Researcher: The target is a DUF4406 domain-containing protein from Candidatus Thorarchaeota, possibly a single domain of it, and the design is a 63-residue minibinder.

Target sequence: MKSMKIYVAGPYSGSTLEEIQENVRRAMEAGLKIWKKGHFPYIPHLTHWPDMLARELEIEMDWEDYMNWHAPWVDHCDALFLLAESKGALLEYNRVKKDGKLVFHTLEEIPSVERALTWAQDCISDDI

Starting design: MTREEILELFRHQVHSLEAFAGSGADDSPELRAQAQLQRAMAEEYLIRRYGFTREELRRALRR

Here is the predicted structure of the unmutated complex.
């Protein structure tokens, strides 16, 4: 089996900044565990940095803006890992499932793969 | 979150974005543009909020 592009779907929103950042932390932790299994995680919660920048610049961004931002990445993934349920995560989960792609509910379900990434794919984008 | 943890997550996100964008020989100018935008906004925030330099961020990508 080859390495997969795995979309990490889970809650982001919270009633406090601390709650949001905990959701980001959980998603990043899941993404790193997926990386350690030999796959490539997409962690949508990292639009947290754009979100914070937008707030600093007083640019309004809403839930639909971010859902639309992530939609092409959902469509481009090989599989989805459902970290936890939220309205957005379930929409993404259902979209991936409808496309006939793999969906995972636990990290244990995700197979580990050996040397799944070529050296070129480990390199930074401005490389050779 | 420590500075090293932030740099490591930044590195992993950029490489993951590039893998998603580059999985086909061709393809996705839209995803490449989004990846560059996400990277640029992340860099800007990390510089502003945590005081990283662009060279530190570039070096992290080469690890």
């Amino acid at each position: 089996m080859k390495s997969m592009k795995i979309y990490v779907a889970g809650p982001y929103s919270g009633s406090t900044l601390e709650e949001i950042q905990e959701n980001v932390r959980r998603a990043m932790e899941a993404g790193l565990k997926i990386w350690k299994k030999g796959h490539f995680p997409y962690i949508p919660h990292l639009t947290h940095w754009p979100d914070m920048l937008a707030r600093e610049l007083e640019i309004e961004m809403d839930w639909e803006d971010y859902m639309n931002w992530h939609a092409p990445w959902v469509d481009h993934c090989d599989a989805l890992f459902l970290l936890a349920e939220s309205k957005g995560a379930l929409l993404e989960y259902n979209r991936v499932k409808k496309d006939g792609k793999l969906v995972f509910h636990t990290l244990e379900e995700i197979p580990s793969v050996e040397r799944a990434l070529t050296w070129a794919q480990d390199c930074i984008s401005d490389d050779i | 979150m420590t500075r090293e943890e932030i740099l490591e997550l930044f590195r992993h996100q950029v490489h993951s974005l590039e893998a998603f964008a580059g999985s086909g020989a061709d393809d996705s100018p839209e995803l490449r543009a989004q990846a560059q935008l996400q990277r640029a906004m992340a860099e800007e925030y990390l510089i502003r909020r945590y005081g990283f330099t662009r060279e530190e961020l570039r070096r992290a990508l080469r690890r």

How does the binder sit?

Modeller: The structures and the changes in binding all come from computer prediction, with nothing measured in a lab. The binder has three helices. On the first, Leu9 and His12 meet the target's Met28, Leu32 and Trp35, Ser16 hydrogen-bonds to the backbone of target Pro41, and Phe20 nestles among target residues including Tyr42, Trp73 and His76. The second helix runs from the target's Trp69 and Trp73 to its Trp49 and Leu53.

Researcher: Take L31F with Q34Y. The binder's Leu31 rests against target Pro72, Trp73 and His76, while its Gln34 hydrogen-bonds to Trp69 and Trp73.

Modeller: That variant is predicted to bind far more weakly and is dropped. It has no reliable placement on the target. Two aromatic rings may crowd this patch, and tyrosine may not reproduce glutamine's hydrogen bonds.

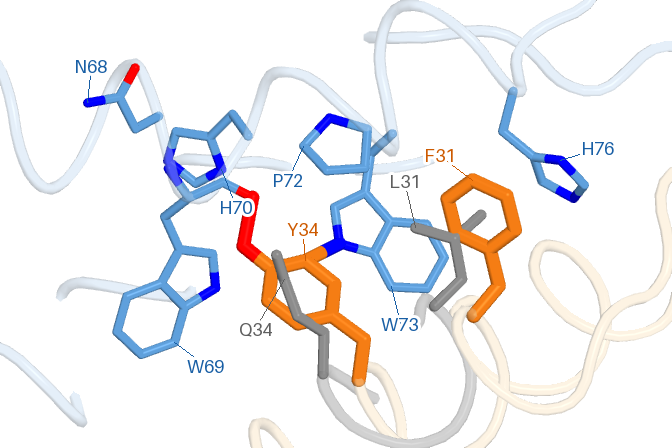
L31F and Q34Y near target Trp69, Pro72, Trp73 and His76, with old side chains gray, new ones orange and target residues blue. Only one of the repeated predictions is pictured each time, with dashes for its possible hydrogen bonds; the description keeps to bonds found in a majority of the models.

Researcher: What about R39V and A42P? In the binder's second helix, Arg39 has no lasting target contact and Ala42 touches target Trp49.

Modeller: The modelled interface deteriorates sharply, leaving no trustworthy binding position, so neither is kept. Proline is the likelier culprit, since it interrupts a helix's backbone hydrogen bonds.

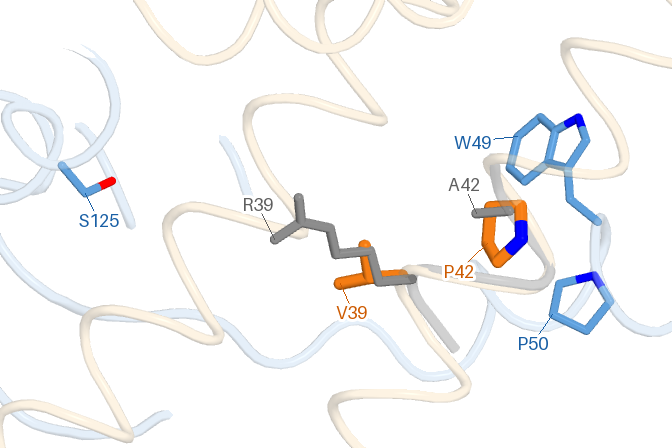
R39V and A42P, with target Trp49, Pro50 and Ser125.

Researcher: S23G and S28N both fall in the loop after the binder's first helix. Ser23 touches target Lys5, and Ser28 has no regular partner.

Modeller: Predicted affinity increases, and this becomes the best design so far. Gly23 gives up the Lys5 contact, and Asn28 only grazes target His76. Those contacts hardly explain the gain, though the loop may adopt a more comfortable shape.

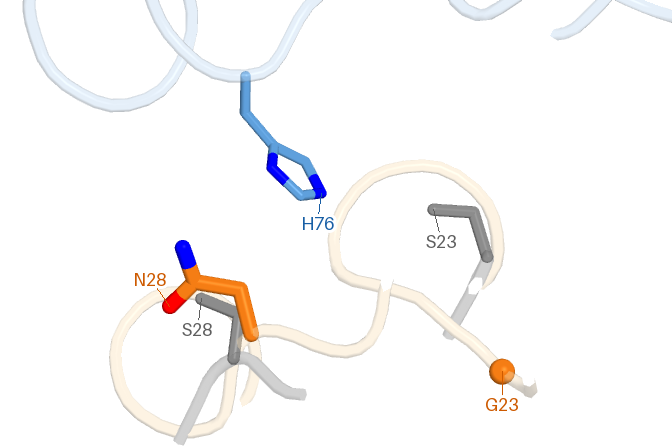
S23G and S28N near target His76, with the old binder overlaid on the new pose.

Researcher: And L31M with Y50S? The binder's Leu31 lies on target Pro72, Trp73 and His76, and its Tyr50 brushes target Trp49.

Modeller: The pair is expected to reduce affinity greatly and is discarded. Its position on the target is too uncertain to read contacts from. Methionine may fit less snugly than leucine, or losing the tyrosine ring may loosen the binder's own fold.

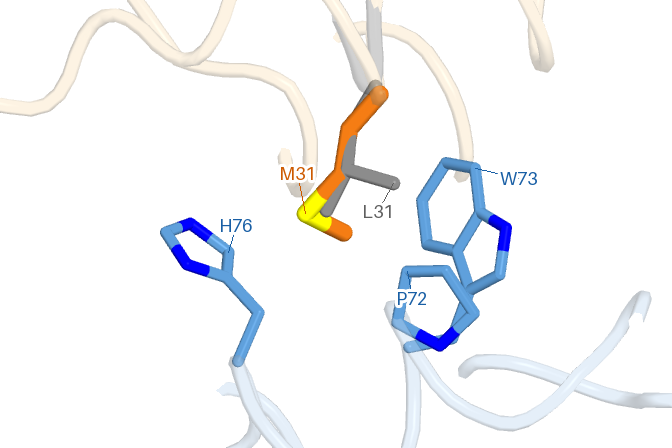
L31M beside target Pro72, Trp73 and His76.

Researcher: Suppose S16Q joins A42G. The binder's Ser16 sits against target Pro41, and its Ala42 against Trp49.

Modeller: Predicted affinity decreases steeply, so both are left behind. Gln16 still meets Pro41, but Gly42 scarcely reaches Trp49. Glycine removes a nonpolar contact and tends to destabilize helices, while glutamine may be too long for its site.

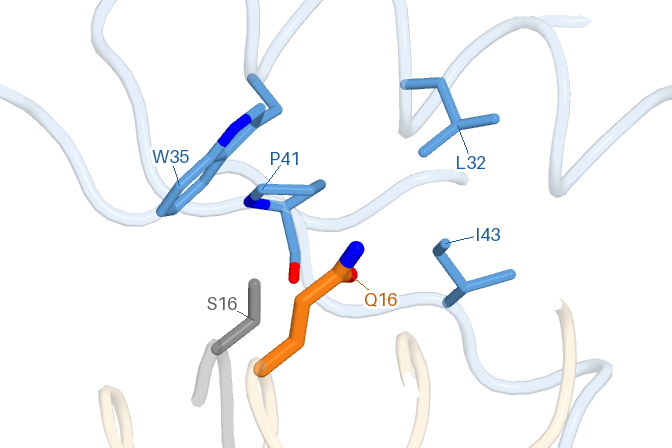
S16Q among target Leu32, Trp35, Pro41 and Ile43.

Researcher: What does A25P do alone? Ala25 is a binder loop residue with no persistent target contact.

Modeller: Predicted affinity is essentially unchanged, and alanine stays. Pro25 also keeps clear of the target, and the loop seems to accommodate its rigid ring.

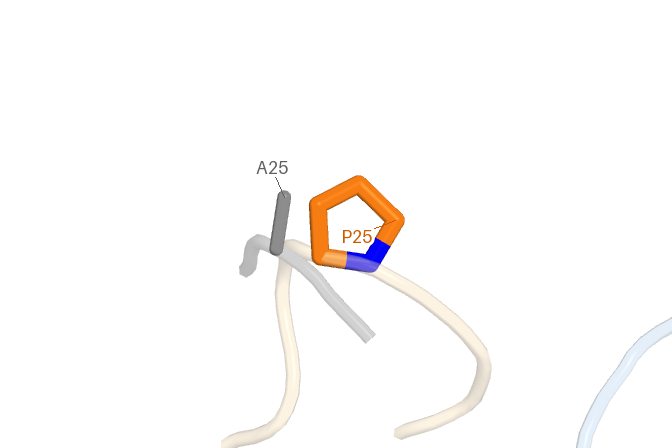
A25P, with no target residue near enough to draw.

Researcher: How about L17P? Leu17, in the binder's first helix, leans on target Tyr42 and Trp73.

Modeller: This variant is predicted to bind more weakly and is not kept. Pro17 loses both aromatic partners and probably distorts the helix that carries the binder's Phe20.

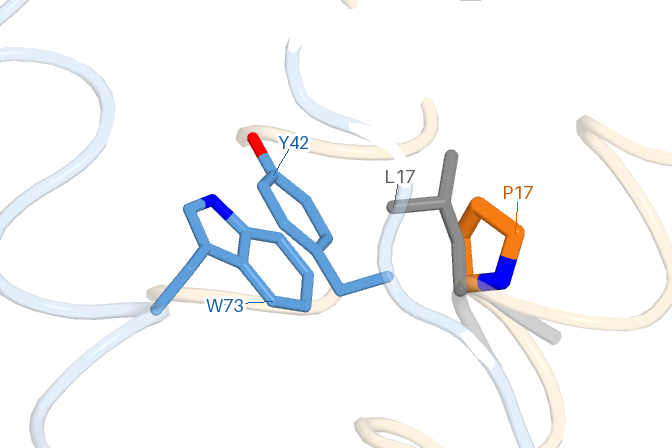
L17P beside target Tyr42 and Trp73.

Researcher: Consider A19V and R63Q. The binder's Ala19 touches target Phe40, while Arg63, at its tail, has no stable partner.

Modeller: The modelled interface deteriorates, and the pair is set aside. Val19 reaches target Trp35 as well as Phe40, but the binder's Phe20 stops resting against target His76. The branched valine may nudge the helix out of place, though its effect isn't isolated.

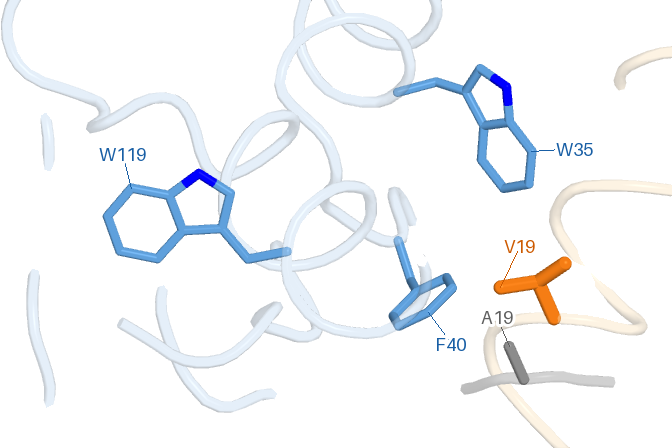
A19V with target Trp35, Phe40 and Trp119.

Researcher: What if the binder's Leu17, against target Tyr42 and Trp73, takes the mutation L17H?

Modeller: That is expected to enhance affinity, making it the best design so far. His17 keeps the Tyr42 contact and hydrogen-bonds to the backbone of target Ile43, which leucine's side chain cannot do. A ring with polar nitrogens seems well suited to an aromatic site with accessible backbone. Elsewhere, the binder's Glu5 gains a salt bridge to target Arg25.

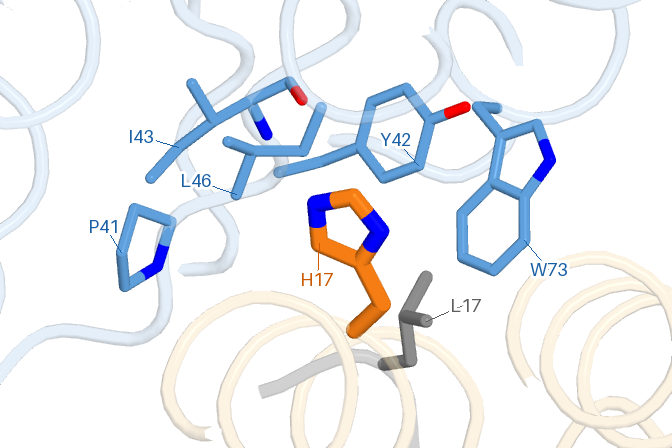
L17H among target Pro41, Tyr42, Ile43, Leu46 and Trp73.

Researcher: Now L9M and H12F. The binder's Leu9 currently contacts target Val24, Met28 and Trp49, and its His12 contacts Leu32.

Modeller: The variant is predicted to bind more tightly, and both mutations carry forward. Met9 lies against Met28 and Trp49. Phe12 settles into a pocket lined by the target's Met28, Gly31, Leu32, Trp35, Pro41, Ile43, Ile124 and Ile128. Such a nonpolar lining plausibly prefers phenylalanine to histidine, but the credit belongs to the pair.

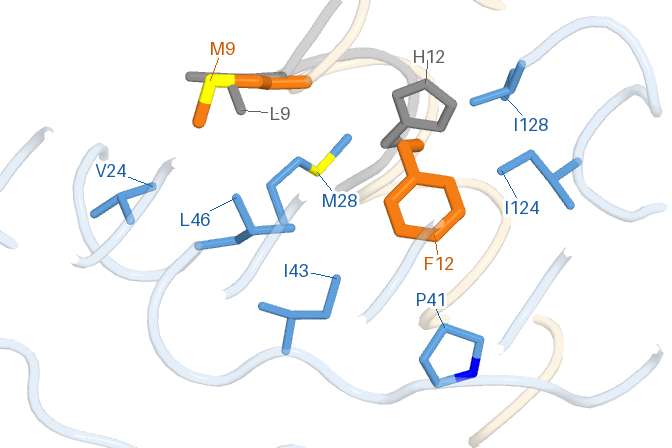
L9M and H12F with target Val24, Met28, Pro41, Ile43, Leu46, Ile124 and Ile128.

Researcher: G23S restores the binder's loop serine, and R59A comes with it in the third helix. Neither Gly23 nor Arg59 consistently touches the target.

Modeller: The modelled interface holds about level, so the best design so far stands. Neither replacement finds a target partner. This suggests that Gly23 is not essential, at least in this design.

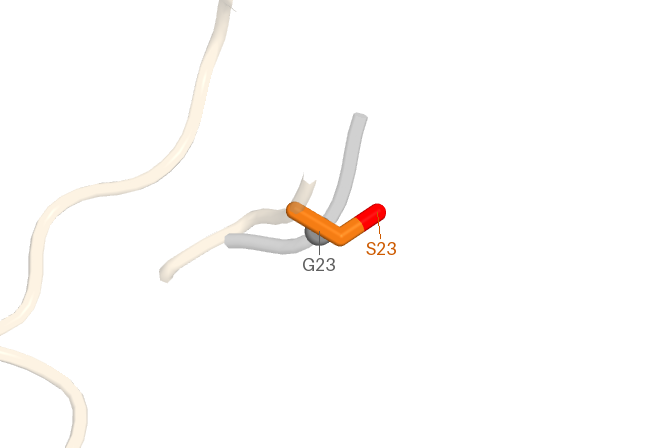
G23S, with no target residue close enough to show.

Researcher: What happens with E5M and A21K? The binder's Glu5 forms that salt bridge with target Arg25, and its Ala21 touches Trp73.

Modeller: Predicted affinity decreases, and both are rejected. The binder shifts on the target, Met5 has no lasting contact, and Lys21 only skims target Cys123. Losing the charge pair could be responsible, as could putting a long, charged side chain where alanine fitted.

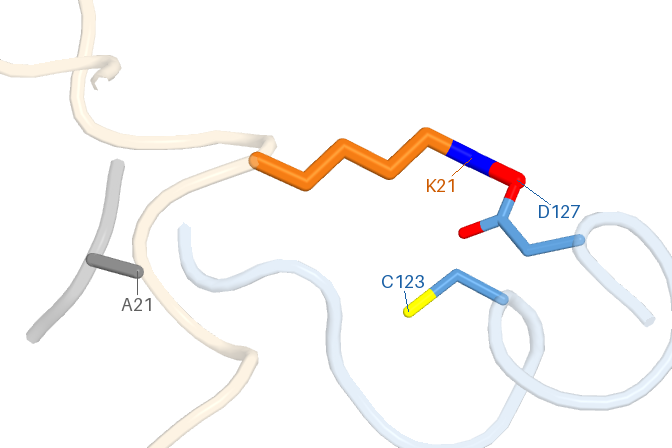
A21K near target Cys123 and Asp127, with the old binder superimposed on the new pose.

Researcher: Take S16V with L31N. The binder's Ser16 hydrogen-bonds to the backbone of target Pro41, and its Leu31 covers Pro72, Trp73 and His76.

Modeller: These are expected to reduce affinity, so neither stays. Val16 trades the hydrogen bond for nonpolar contact with target Trp35 and Pro41. Asn31 bonds to the backbone of Pro72 and still meets Trp73, but loses His76, and the binder's Phe20 loses its backbone hydrogen bond to His76. A small polar group may cover these rings poorly.

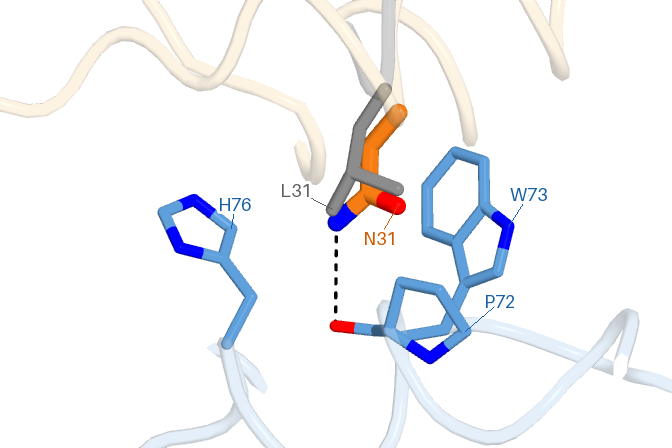
L31N beside target Pro72, Trp73 and His76.

Researcher: And if S16V is paired with A42I? The binder again starts with Ser16 bonded to target Pro41 and Ala42 against Trp49.

Modeller: Predicted affinity hardly moves, and the pair is not adopted. Val16 again meets Trp35 and Pro41, while Ile42 reaches both Trp49 and Pro50 on the target. Unless these effects cancel, valine is tolerated, which points to L31N as the cost in the previous variant.

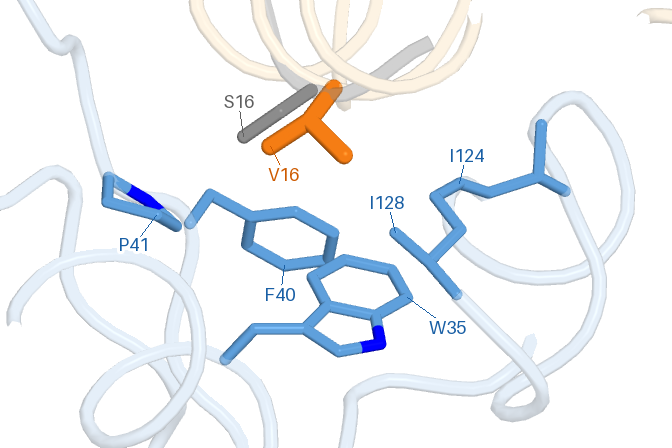
S16V with target Trp35, Phe40, Pro41, Ile124 and Ile128.

Researcher: What of F12M and A35I? The binder's Phe12 fills the nonpolar pocket, and its Ala35 touches target Trp73.

Modeller: The variant is predicted to bind about as tightly, so Phe12 and Ala35 remain. Met12 keeps target Met28, Leu32 and Trp35 but not the rest of the pocket, and Ile35 stays on Trp73. The pocket may need hydrophobic bulk more than an aromatic ring, or isoleucine may offset a loss.

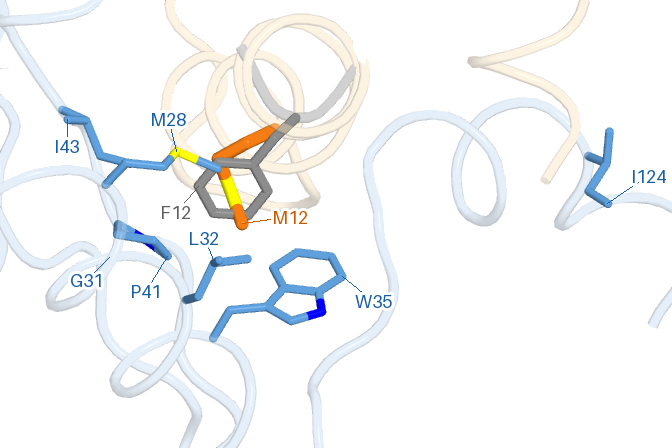
F12M among target Met28, Gly31, Leu32, Trp35, Pro41, Ile43 and Ile124.

Researcher: Consider M9L with L31F. The binder's Met9 touches target Met28 and Trp49, and its Leu31 touches Pro72, Trp73 and His76.

Modeller: The modelled interface deteriorates severely, and the variant is dropped. Leu9 retains only Met28, while Phe31 keeps leucine's partners, so the contacts don't account for so large a fall. Every variant replacing Leu31 loses predicted affinity, which suggests a shape-sensitive site, although each also carries another mutation.

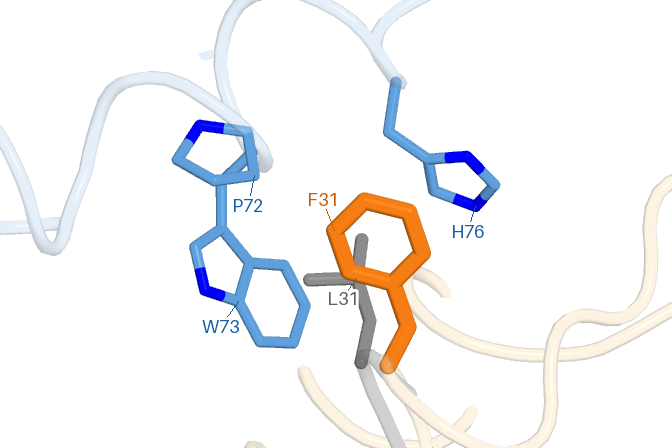
L31F against target Pro72, Trp73 and His76.

Researcher: How do E8R and A42V fare? The binder's Glu8 lightly brushes target Met28 and Ile128, and its Ala42 meets Trp49.

Modeller: They are expected to leave affinity much the same and are not carried forward. Arg8 has no regular partner, and Val42 touches target Trp49 and Pro50, as isoleucine does. Position 42 seems to accept larger nonpolar side chains without clear benefit.

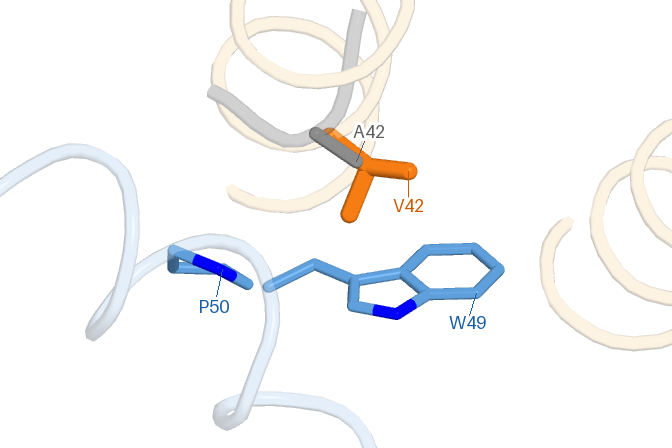
A42V beside target Trp49 and Pro50.

Researcher: What about Q13M alone? The binder's Gln13 lies against target Leu46.

Modeller: The modelled interface improves, giving a new best design so far. Met13 also rests on Leu46, and the binder's nearby Met9 exchanges target Trp49 for Val24, Arg25 and Leu46. Replacing an amide with a nonpolar side chain of similar length probably suits the leucine surface better.

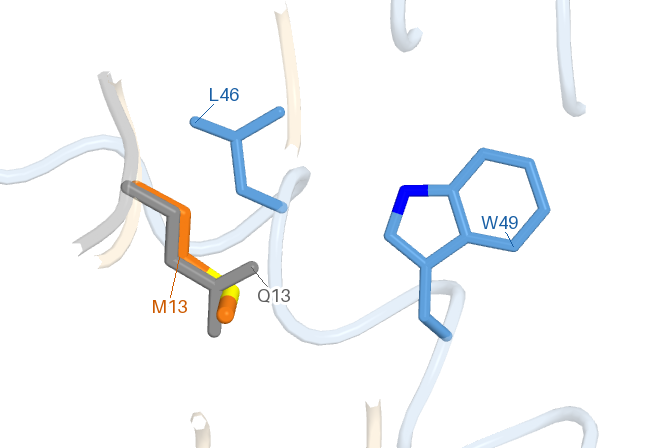
Q13M with target Leu46 and Trp49.

Researcher: And A25P in this design, where the binder's Ala25 still has no lasting target contact?

Modeller: Predicted affinity stays about the same, so alanine is retained. Pro25 again makes no consistent contact, fitting a tolerant loop position away from the interface.

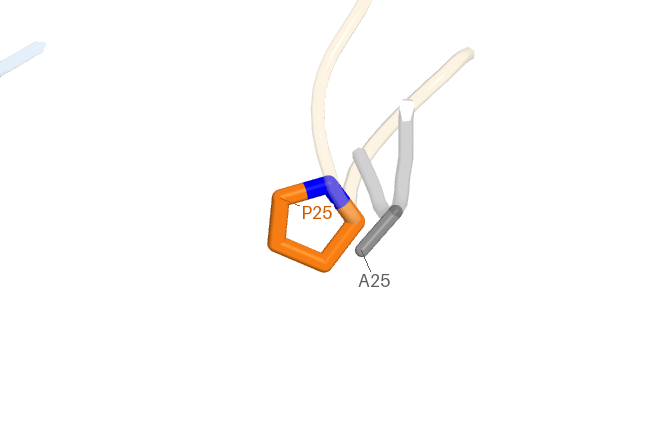
A25P, with no target residue within drawing range.

Researcher: Which design is best overall?

Modeller: The one carrying L9M, H12F, Q13M, L17H, S23G and S28N. It is predicted to bind far more tightly than the starting design, and its interface is modelled with confidence.

Final design: MTREEILEMFRFMVHSHEAFAGGGADDNPELRAQAQLQRAMAEEYLIRRYGFTREELRRALRR

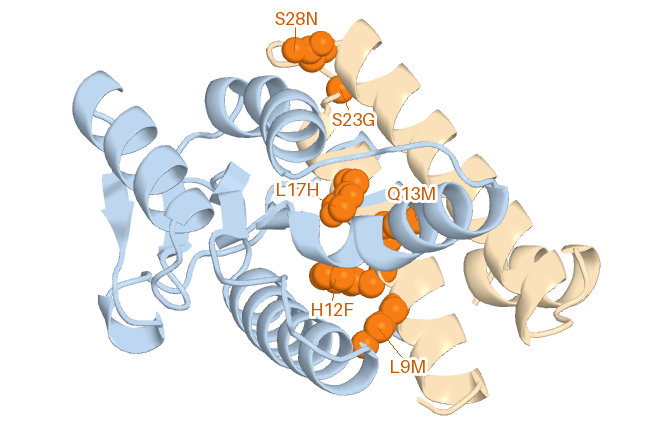
The whole final complex, with the target pale blue, the binder pale orange and side chains that differ from the start as orange spheres.

Researcher: So what does this target want from a binder?

Modeller: The predictions favor a first helix with methionines at binder positions 9 and 13 over target Met28 and Leu46, and a large hydrophobic residue at 12 in the pocket by target Leu32 and Trp35. Histidine at 17 is favored for meeting target Tyr42 while hydrogen-bonding to the Ile43 backbone. The binder's Phe20 is central, though never varied, and its Glu5 pairs with target Arg25.

On the second helix, they favor keeping Leu31 and Gln34 against target Trp73, with alanine, valine or isoleucine at 42 facing Trp49. They argue against proline in either interface helix and, less certainly because those mutations come in pairs, against glycine at 42, glutamine at 16, valine at 19 and lysine at 21.